# A minibinder against a Streptomyces DUF1877 protein

A methionine at the very start of the target chain lies within the binding site, touched by both helices of the binder. The target is a DUF1877 family protein from an unclassified Streptomyces, and the binder is a 70-residue miniprotein with an N-terminal loop ahead of its two helices.

Target sequence: MNVSLFPLPVQEVLSGFGWVVSRFQALRQDESAEVCDLGEDSGIVESFFARIEAGDVAKLAVSGGALLGDDGFGMVCSYLTVSQVREVSELLSYLDLRQVMGAAPEVLEGVIRGRIPEGYLDDLKSTLIDLWKIYETASRGDMCIVQIYEG

Starting binder: RRRRRYLVIDLESYILQALAFLLRLFAQILSSSSSSSSSAEDTFERLVRFARFFARSIIERVREFARARR

The predicted pose of the binder on its target:
Amino acid sequence: MNVSLFPLPVQEVLSGFGWVVSRFQALRQDESAEVCDLGEDSGIVESFFARIEAGDVAKLAVSGGALLGDDGFGMVCSYLTVSQVREVSELLSYLDLRQVMGAAPEVLEGVIRGRIPEGYLDDLKSTLIDLWKIYETASRGDMCIVQIYEG
Amino acid sequence: RRRRRYLVIDLESYILQALAFLLRLFAQILSSSSSSSSSAEDTFERLVRFARFFARSIIERVREFARARR
């Protein structure tokens, strides 16, 4: 299951699932930097946050927003309110990325097949930087964050 | 820039993560249903759709592991 996140003004979120999906597809077609692609690592990211006592607000950073809709085929969409985005952005601003990545052996034990691939941790770290960046952008712009789940 | 795909998560952990996600969705659907006039049939249809999403995700992961072994 892939998870992607992007900022969107509340007025566009209120336009509904169809509009939100069309915006996502356009942003992805353009390879926009506004889309944070967690790939299949959303659960691993949640586990990092759990290890550093980041709490339930940190889990919202990845998933768990209010359900907006689904296409009945393989896409589900949720979103965080402007106030939730501010809370998550503030929490992320306090996190030390070195401390977060330091939990990698414990987080990955028992959930990965085989050994950690070369480059995986560096790419995961880059993904976390991107995640922090989109929340900062959305918070600064008083926007929602949309969460797209694809199976 | 395209994210590199590593296929790092084993199948059991993938199923557990997908199940946890599905259960969160069910909780949201059931909570919304209790606060609205939604029919039980509509609620059931949403639950079934999301269960199918879960099942397809697992099936595709199994196929990916099979391809990776070749």

All structures and shifts in binding described here come from computation, not from experiment. Each trial applies changes to the current lead, the best binder so far.

## The N-terminal loop and the charged helix contacts

Trial 1 is R4H+R24E+L25I+R56P. Binder R24 forms a salt bridge with target E46 and a hydrogen bond with S63, while binder R56 bonds to the target's F73 backbone. Binder R4 and L25 only graze the target. The variant ranks lower, and no reliable pose emerges. A glutamate facing E46 and a proline within helix 2 are both plausible causes, though neither is tested alone.

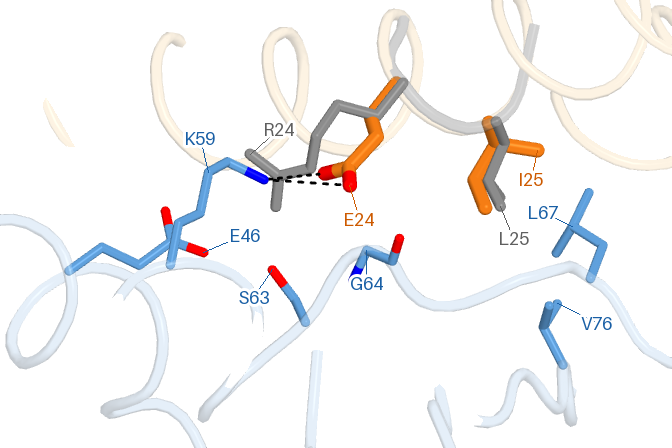
R24E and L25I near target E46, S63, L67 and V76, with old side chains in gray, new ones in orange and target residues in blue. These views use one predicted model apiece and draw its polar contacts as dashes; the text counts only contacts that most of the models share.

Trial 2 makes Y6N+D10L+R49Y+E64H. Binder Y6 lies against target P117, G119, Y120 and D123, with hydrogen bonds to G119 and D123. Binder D10 pairs backbones with target V111, binder R49 forms a salt bridge with target D70, and binder E64 sits near the like-charged target E40. The set is predicted to be severely damaging. With no dependable complex, the loss cannot be traced to one change.

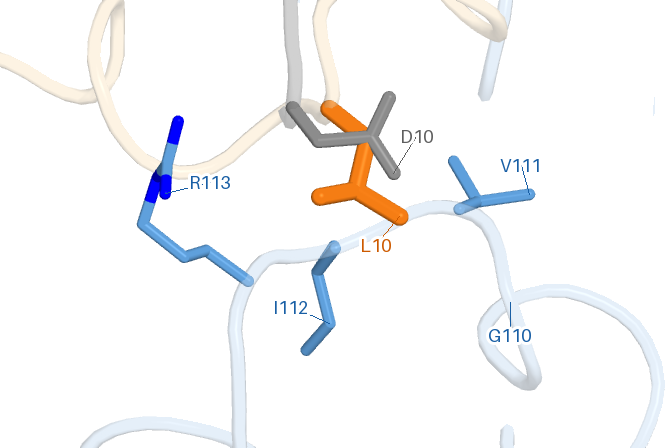
D10L beside target G110, V111, I112 and R113.

Trial 3, V8P, replaces a loop valine that nestles against target I112, P117 and Y120 and bonds to the R113 backbone. It ranks lower. Proline keeps the backbone bond and P117 but gives up I112 and Y120, and binder Y6 loses some packing. Valine probably both fills this nonpolar spot and helps position the loop.

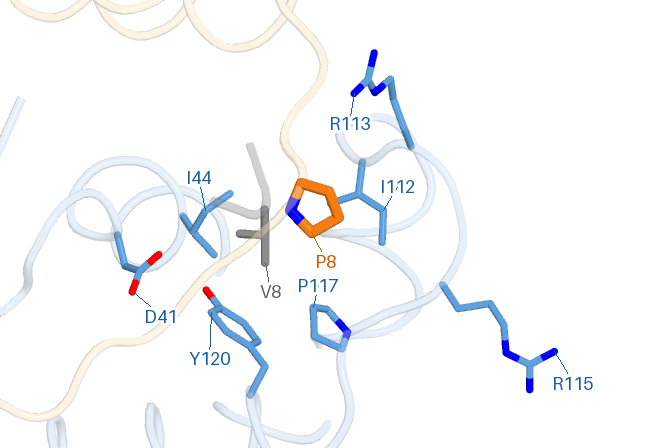
V8P among target I112, R113, P117 and Y120.

In trial 4, Y6Q replaces the ring resting on the target's P117 to D123 stretch. The change is predicted to be damaging. Glutamine only brushes P117 and makes neither of the tyrosine's hydrogen bonds, which suggests that this surface needs a broad ring more than a flexible polar group.

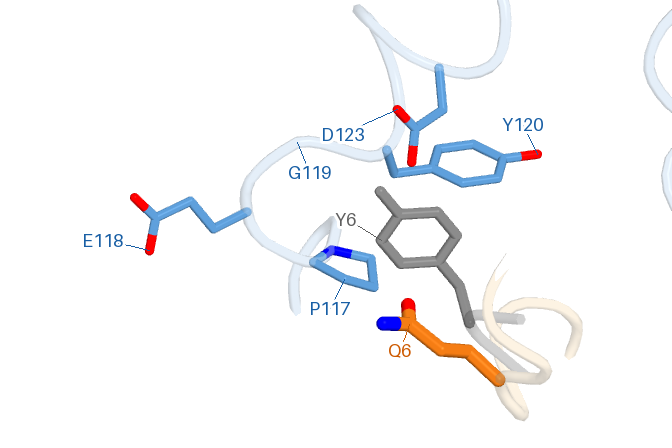
Y6Q facing target P117, G119, Y120 and D123.

Trial 5 combines D10V+S57W. Binder D10 leans on target R113 besides bonding to V111, and binder S57 is just within reach of target M1 and G151. The pair ranks far lower and gives no trustworthy pose. Valine may disturb the entry into helix 1, or tryptophan may crowd the target's chain ends.

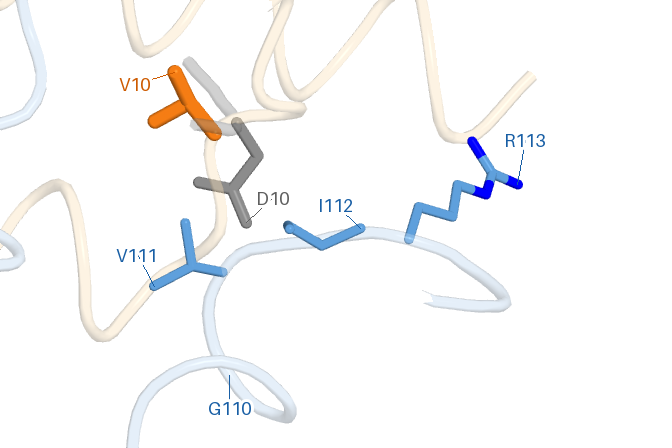
D10V next to target G110, V111, I112 and R113.

## Helix 1 and the contacts on either side

Trial 6 is Q17Y+L25F, both in helix 1. Binder Q17 rests on target G43, and binder L25 scarcely reaches target L67 and V76. The pair is predicted to be advantageous and becomes the current lead. The tyrosine keeps G43, adds target I44 and V111, and hydrogen-bonds to S47. The phenylalanine settles against target V76 and Y149. Both rings seem to fill space left open before, although their separate shares are unknown.

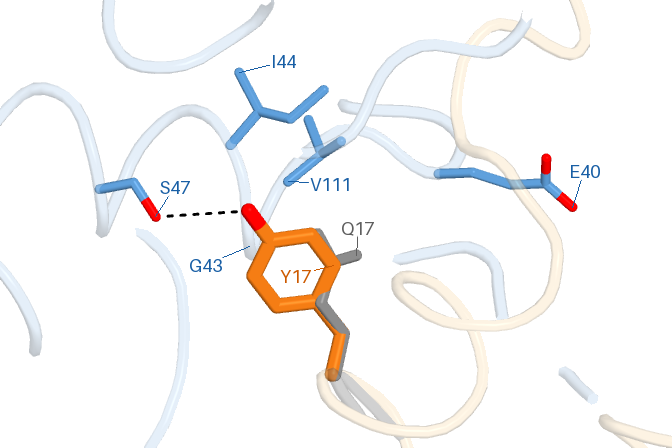
Q17Y with target G43, I44, S47 and V111.

Trial 7, Y6E+V8G, alters the two loop residues that share target P117 and Y120. It ranks below the current lead. Neither replacement makes more than glancing contact, and new contacts from binder R4 do not compensate. Glycine has no side chain to bury, and glutamate may be repelled by target D123.

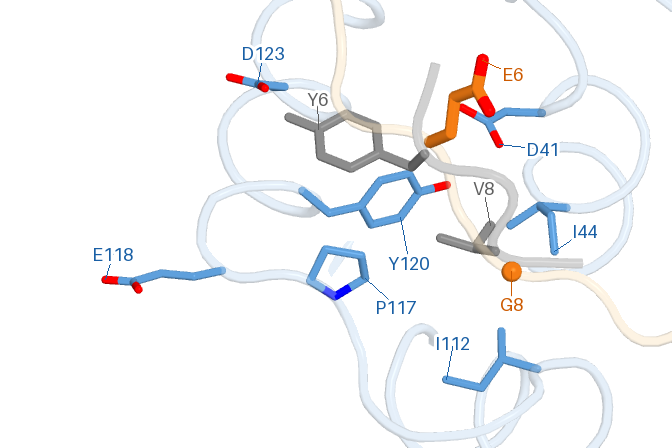
V8G and Y6E near target I112, P117, Y120 and D123.

Trial 8 applies Y17A+Q28L. Binder Y17 spans target G43, I44, S47 and V111, while binder Q28 hydrogen-bonds to the backbone of target G65 and L67. The prediction is of heavy damage, and the binder cannot be placed with confidence. Losing the ring, the backbone bonds or both could account for this.

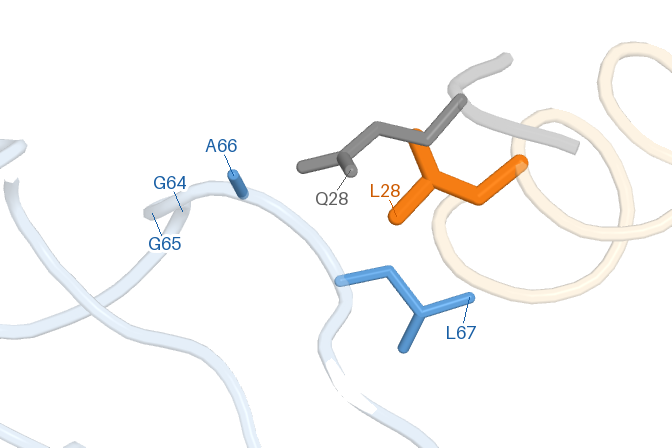
Q28L beside target G64, G65, A66 and L67.

Trial 9 is Y6H+R49Y. Binder Y6 covers the patch around target Y120, and binder R49 pairs with target D70 and touches G72. The variant ranks lower. The new tyrosine lies along target D70, G72 and F73 and bonds to the backbone there, but the salt bridge is gone, histidine merely skims target P117, and the pose shifts. The smaller ring may be unable to hold the loop in place.

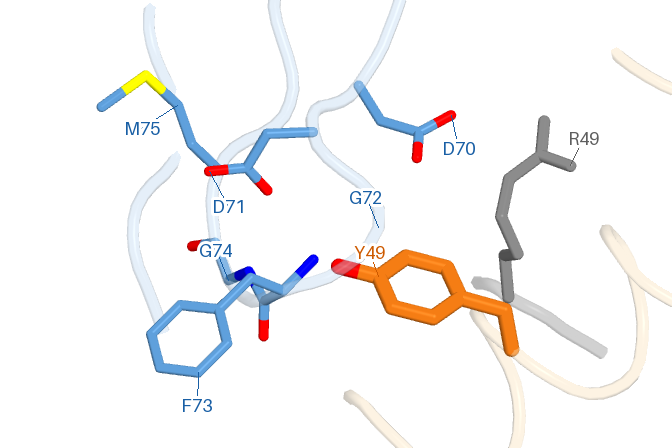
R49Y with target D70, G72, F73 and G74.

Trial 10 makes Y6D+V8A+D10M+S13H. Binder Y6 and V8 cover target P117 and Y120, while binder D10 and S13 meet target V111. The combination is predicted to be damaging. Methionine and histidine both reach target G110, but aspartate finds no stable partner, and alanine keeps only target I112 and the R113 backbone bond. The lost packing probably outweighs the additions.

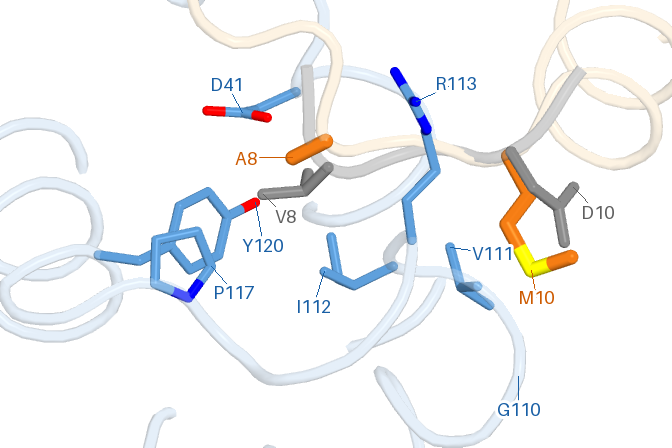
V8A and D10M along target G110, V111, I112, R113 and P117.

Trial 11, Q28E, puts a charge on the residue that touches target A66 and L67 and bonds to the G65 and L67 backbone. It is predicted to be tolerated, ranking about level, and is not carried forward. Glutamate still lies against L67 but loses both hydrogen bonds, so these appear to contribute little.

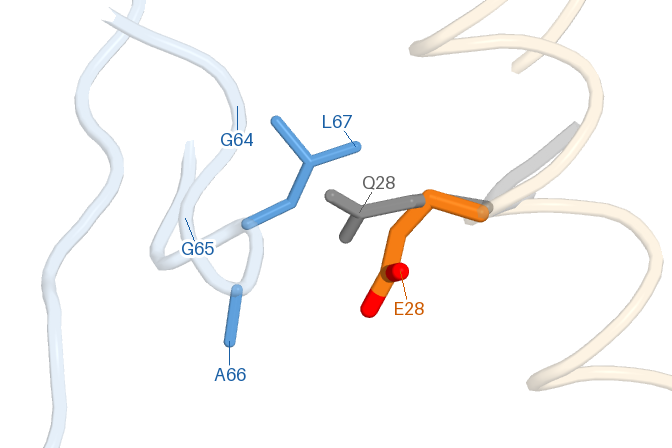
Q28E against target G65, A66 and L67.

Trial 12 is L7M+F25I+F53L+R61H. Binder F25 contacts target V76 and Y149. Binder F53 shares those two and also meets target M1, G74, M75, E150 and G151. Binder R61 forms a salt bridge with target E40, and binder L7 hardly engages. This variant ranks lower. Leucine retains just M1 and G74, while the other new residues make only faint contact. Reduced aromatic packing is a likely cause, but so is the missing salt bridge.

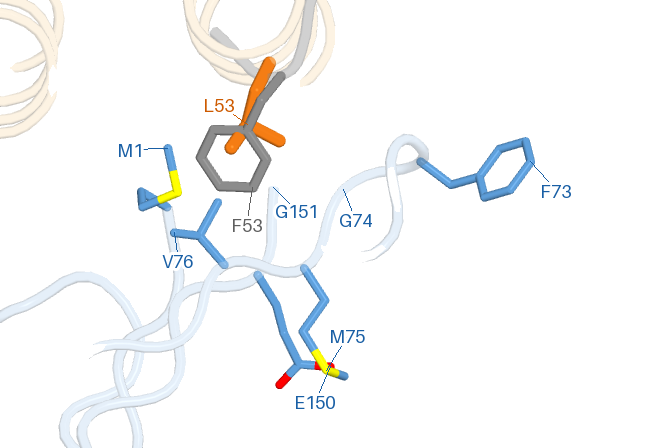
F53L among target M1, G74, M75, V76, E150 and G151.

Trial 13, V8W, puts a large ring where valine meets target I112, P117 and Y120. The change is predicted to be damaging. Only its backbone bond to target R113 survives, and binder Y6 loses target G119 and Y120. Together with the proline, glycine and alanine variants, this suggests a space that fits valine closely.

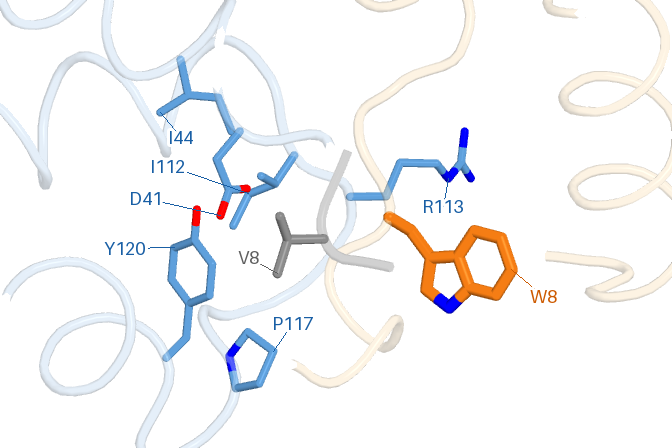
V8W near target I112, R113, P117 and Y120.

## The target's strands and chain ends

Trial 14 is F50L, at a helix 2 position that touches target L67, D70 and V76. It ranks higher and joins Q17Y+L25F in the current lead. Leucine contacts only V76, and binder F25 trades target V76 for S78. The contacts do not readily explain the gain, though relief of crowding is possible.

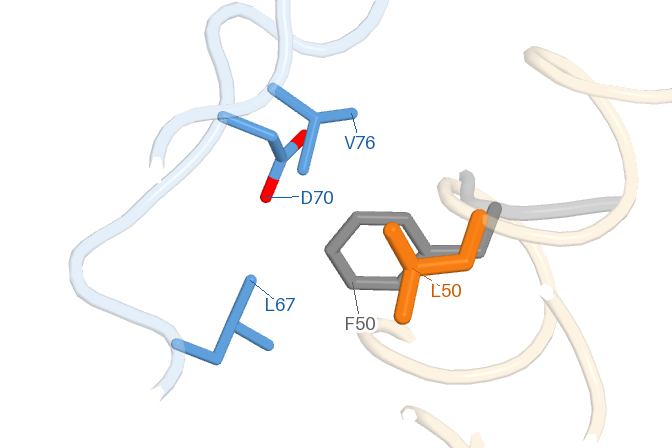
F50L with target L67, D70 and V76.

Trial 15 pairs Q28E+F53L. Binder Q28 bonds to the target backbone at G65 and L67, and binder F53 bridges the target's G74 to V76 segment and its chain ends. The pair ranks lower. Glutamate keeps the L67 bond, while leucine stays by target M1 and F73 to V76 but no longer reaches Y149, E150 or G151. Since Q28E alone is tolerated in the previous lead, F53L is the likelier cause.

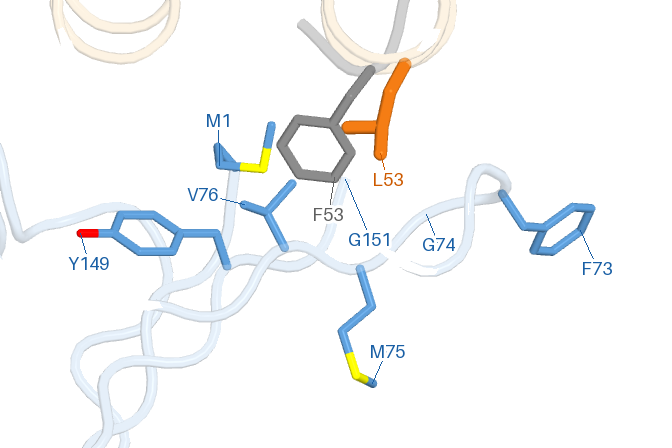
F53L beside target M1, F73, V76, Y149 and G151.

Trial 16 makes Y6W+F21Q+Q28E+E60R. Binder Y6 sits on the target's P117 to D123 stretch, binder F21 touches target M1 and S63, binder Q28 bonds to target G65 and L67, and binder E60 has no lasting partner. The set is predicted to be advantageous and becomes the current lead.

Tryptophan preserves the tyrosine's packing and its bond to target D123. Glutamine stays on target M1 and hydrogen-bonds to S63, and glutamate holds target A66 and L67. Arginine gains a salt bridge with target E40 and a bond to the G151 backbone. Reversing a charge near E40 is an appealing explanation, but no variant isolates it.

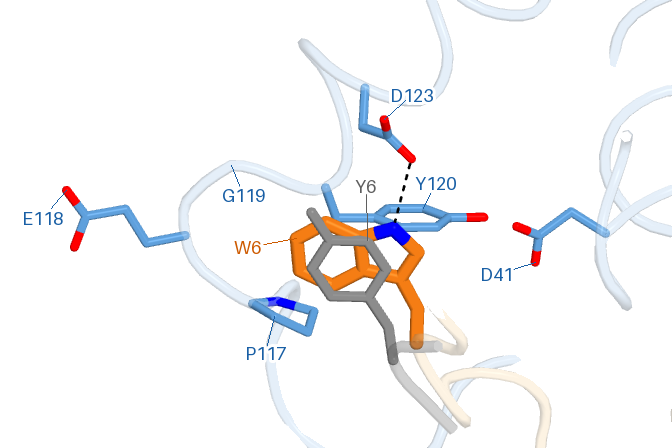
Y6W facing target P117, G119, Y120 and D123.

## The whole interface

The best design is that of trial 16, carrying Y6W+Q17Y+F21Q+L25F+Q28E+F50L+E60R. It ranks far higher than the start, and its interface is predicted with confidence.

Final binder: RRRRRWLVIDLESYILYALAQLLRFFAEILSSSSSSSSSAEDTFERLVRLARFFARSIIRRVREFARARR

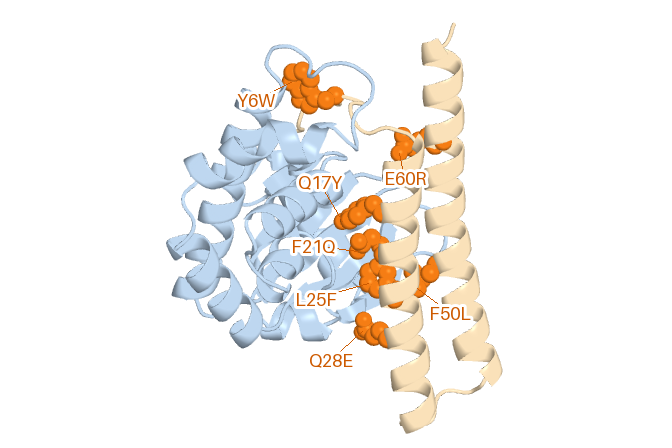
The final complex, with the target in pale blue, the binder in pale orange and side chains that differ from the start as orange spheres.

In the binder's loop, the predictions favor a large aromatic residue, tyrosine or tryptophan, at position 6 and valine at 8, together covering target P117 and Y120. Backbone bonds to target V111 and R113 accompany this packing. Binder D10 seems worth keeping, although it is never changed alone.

On the helices, they favor rings at binder positions 17, 25 and 53, the first over target G43 and the others around target V76 and Y149. Position 50 does better with leucine than phenylalanine, so more contact is not always preferred. Position 28 accepts glutamine or glutamate, and the best design has glutamine at 21. Its arginines face the target's acidic residues: binder R24 meets E46, R49 meets D70, and R60 and R61 meet E40.

The predictions argue against smaller polar residues at binder position 6, against shrinking or enlarging valine 8 or replacing it with proline, and against leucine at 53. On the weaker evidence of combined changes, they also discourage an acid opposite target E46, a proline in helix 2 and a bulky residue at binder position 57.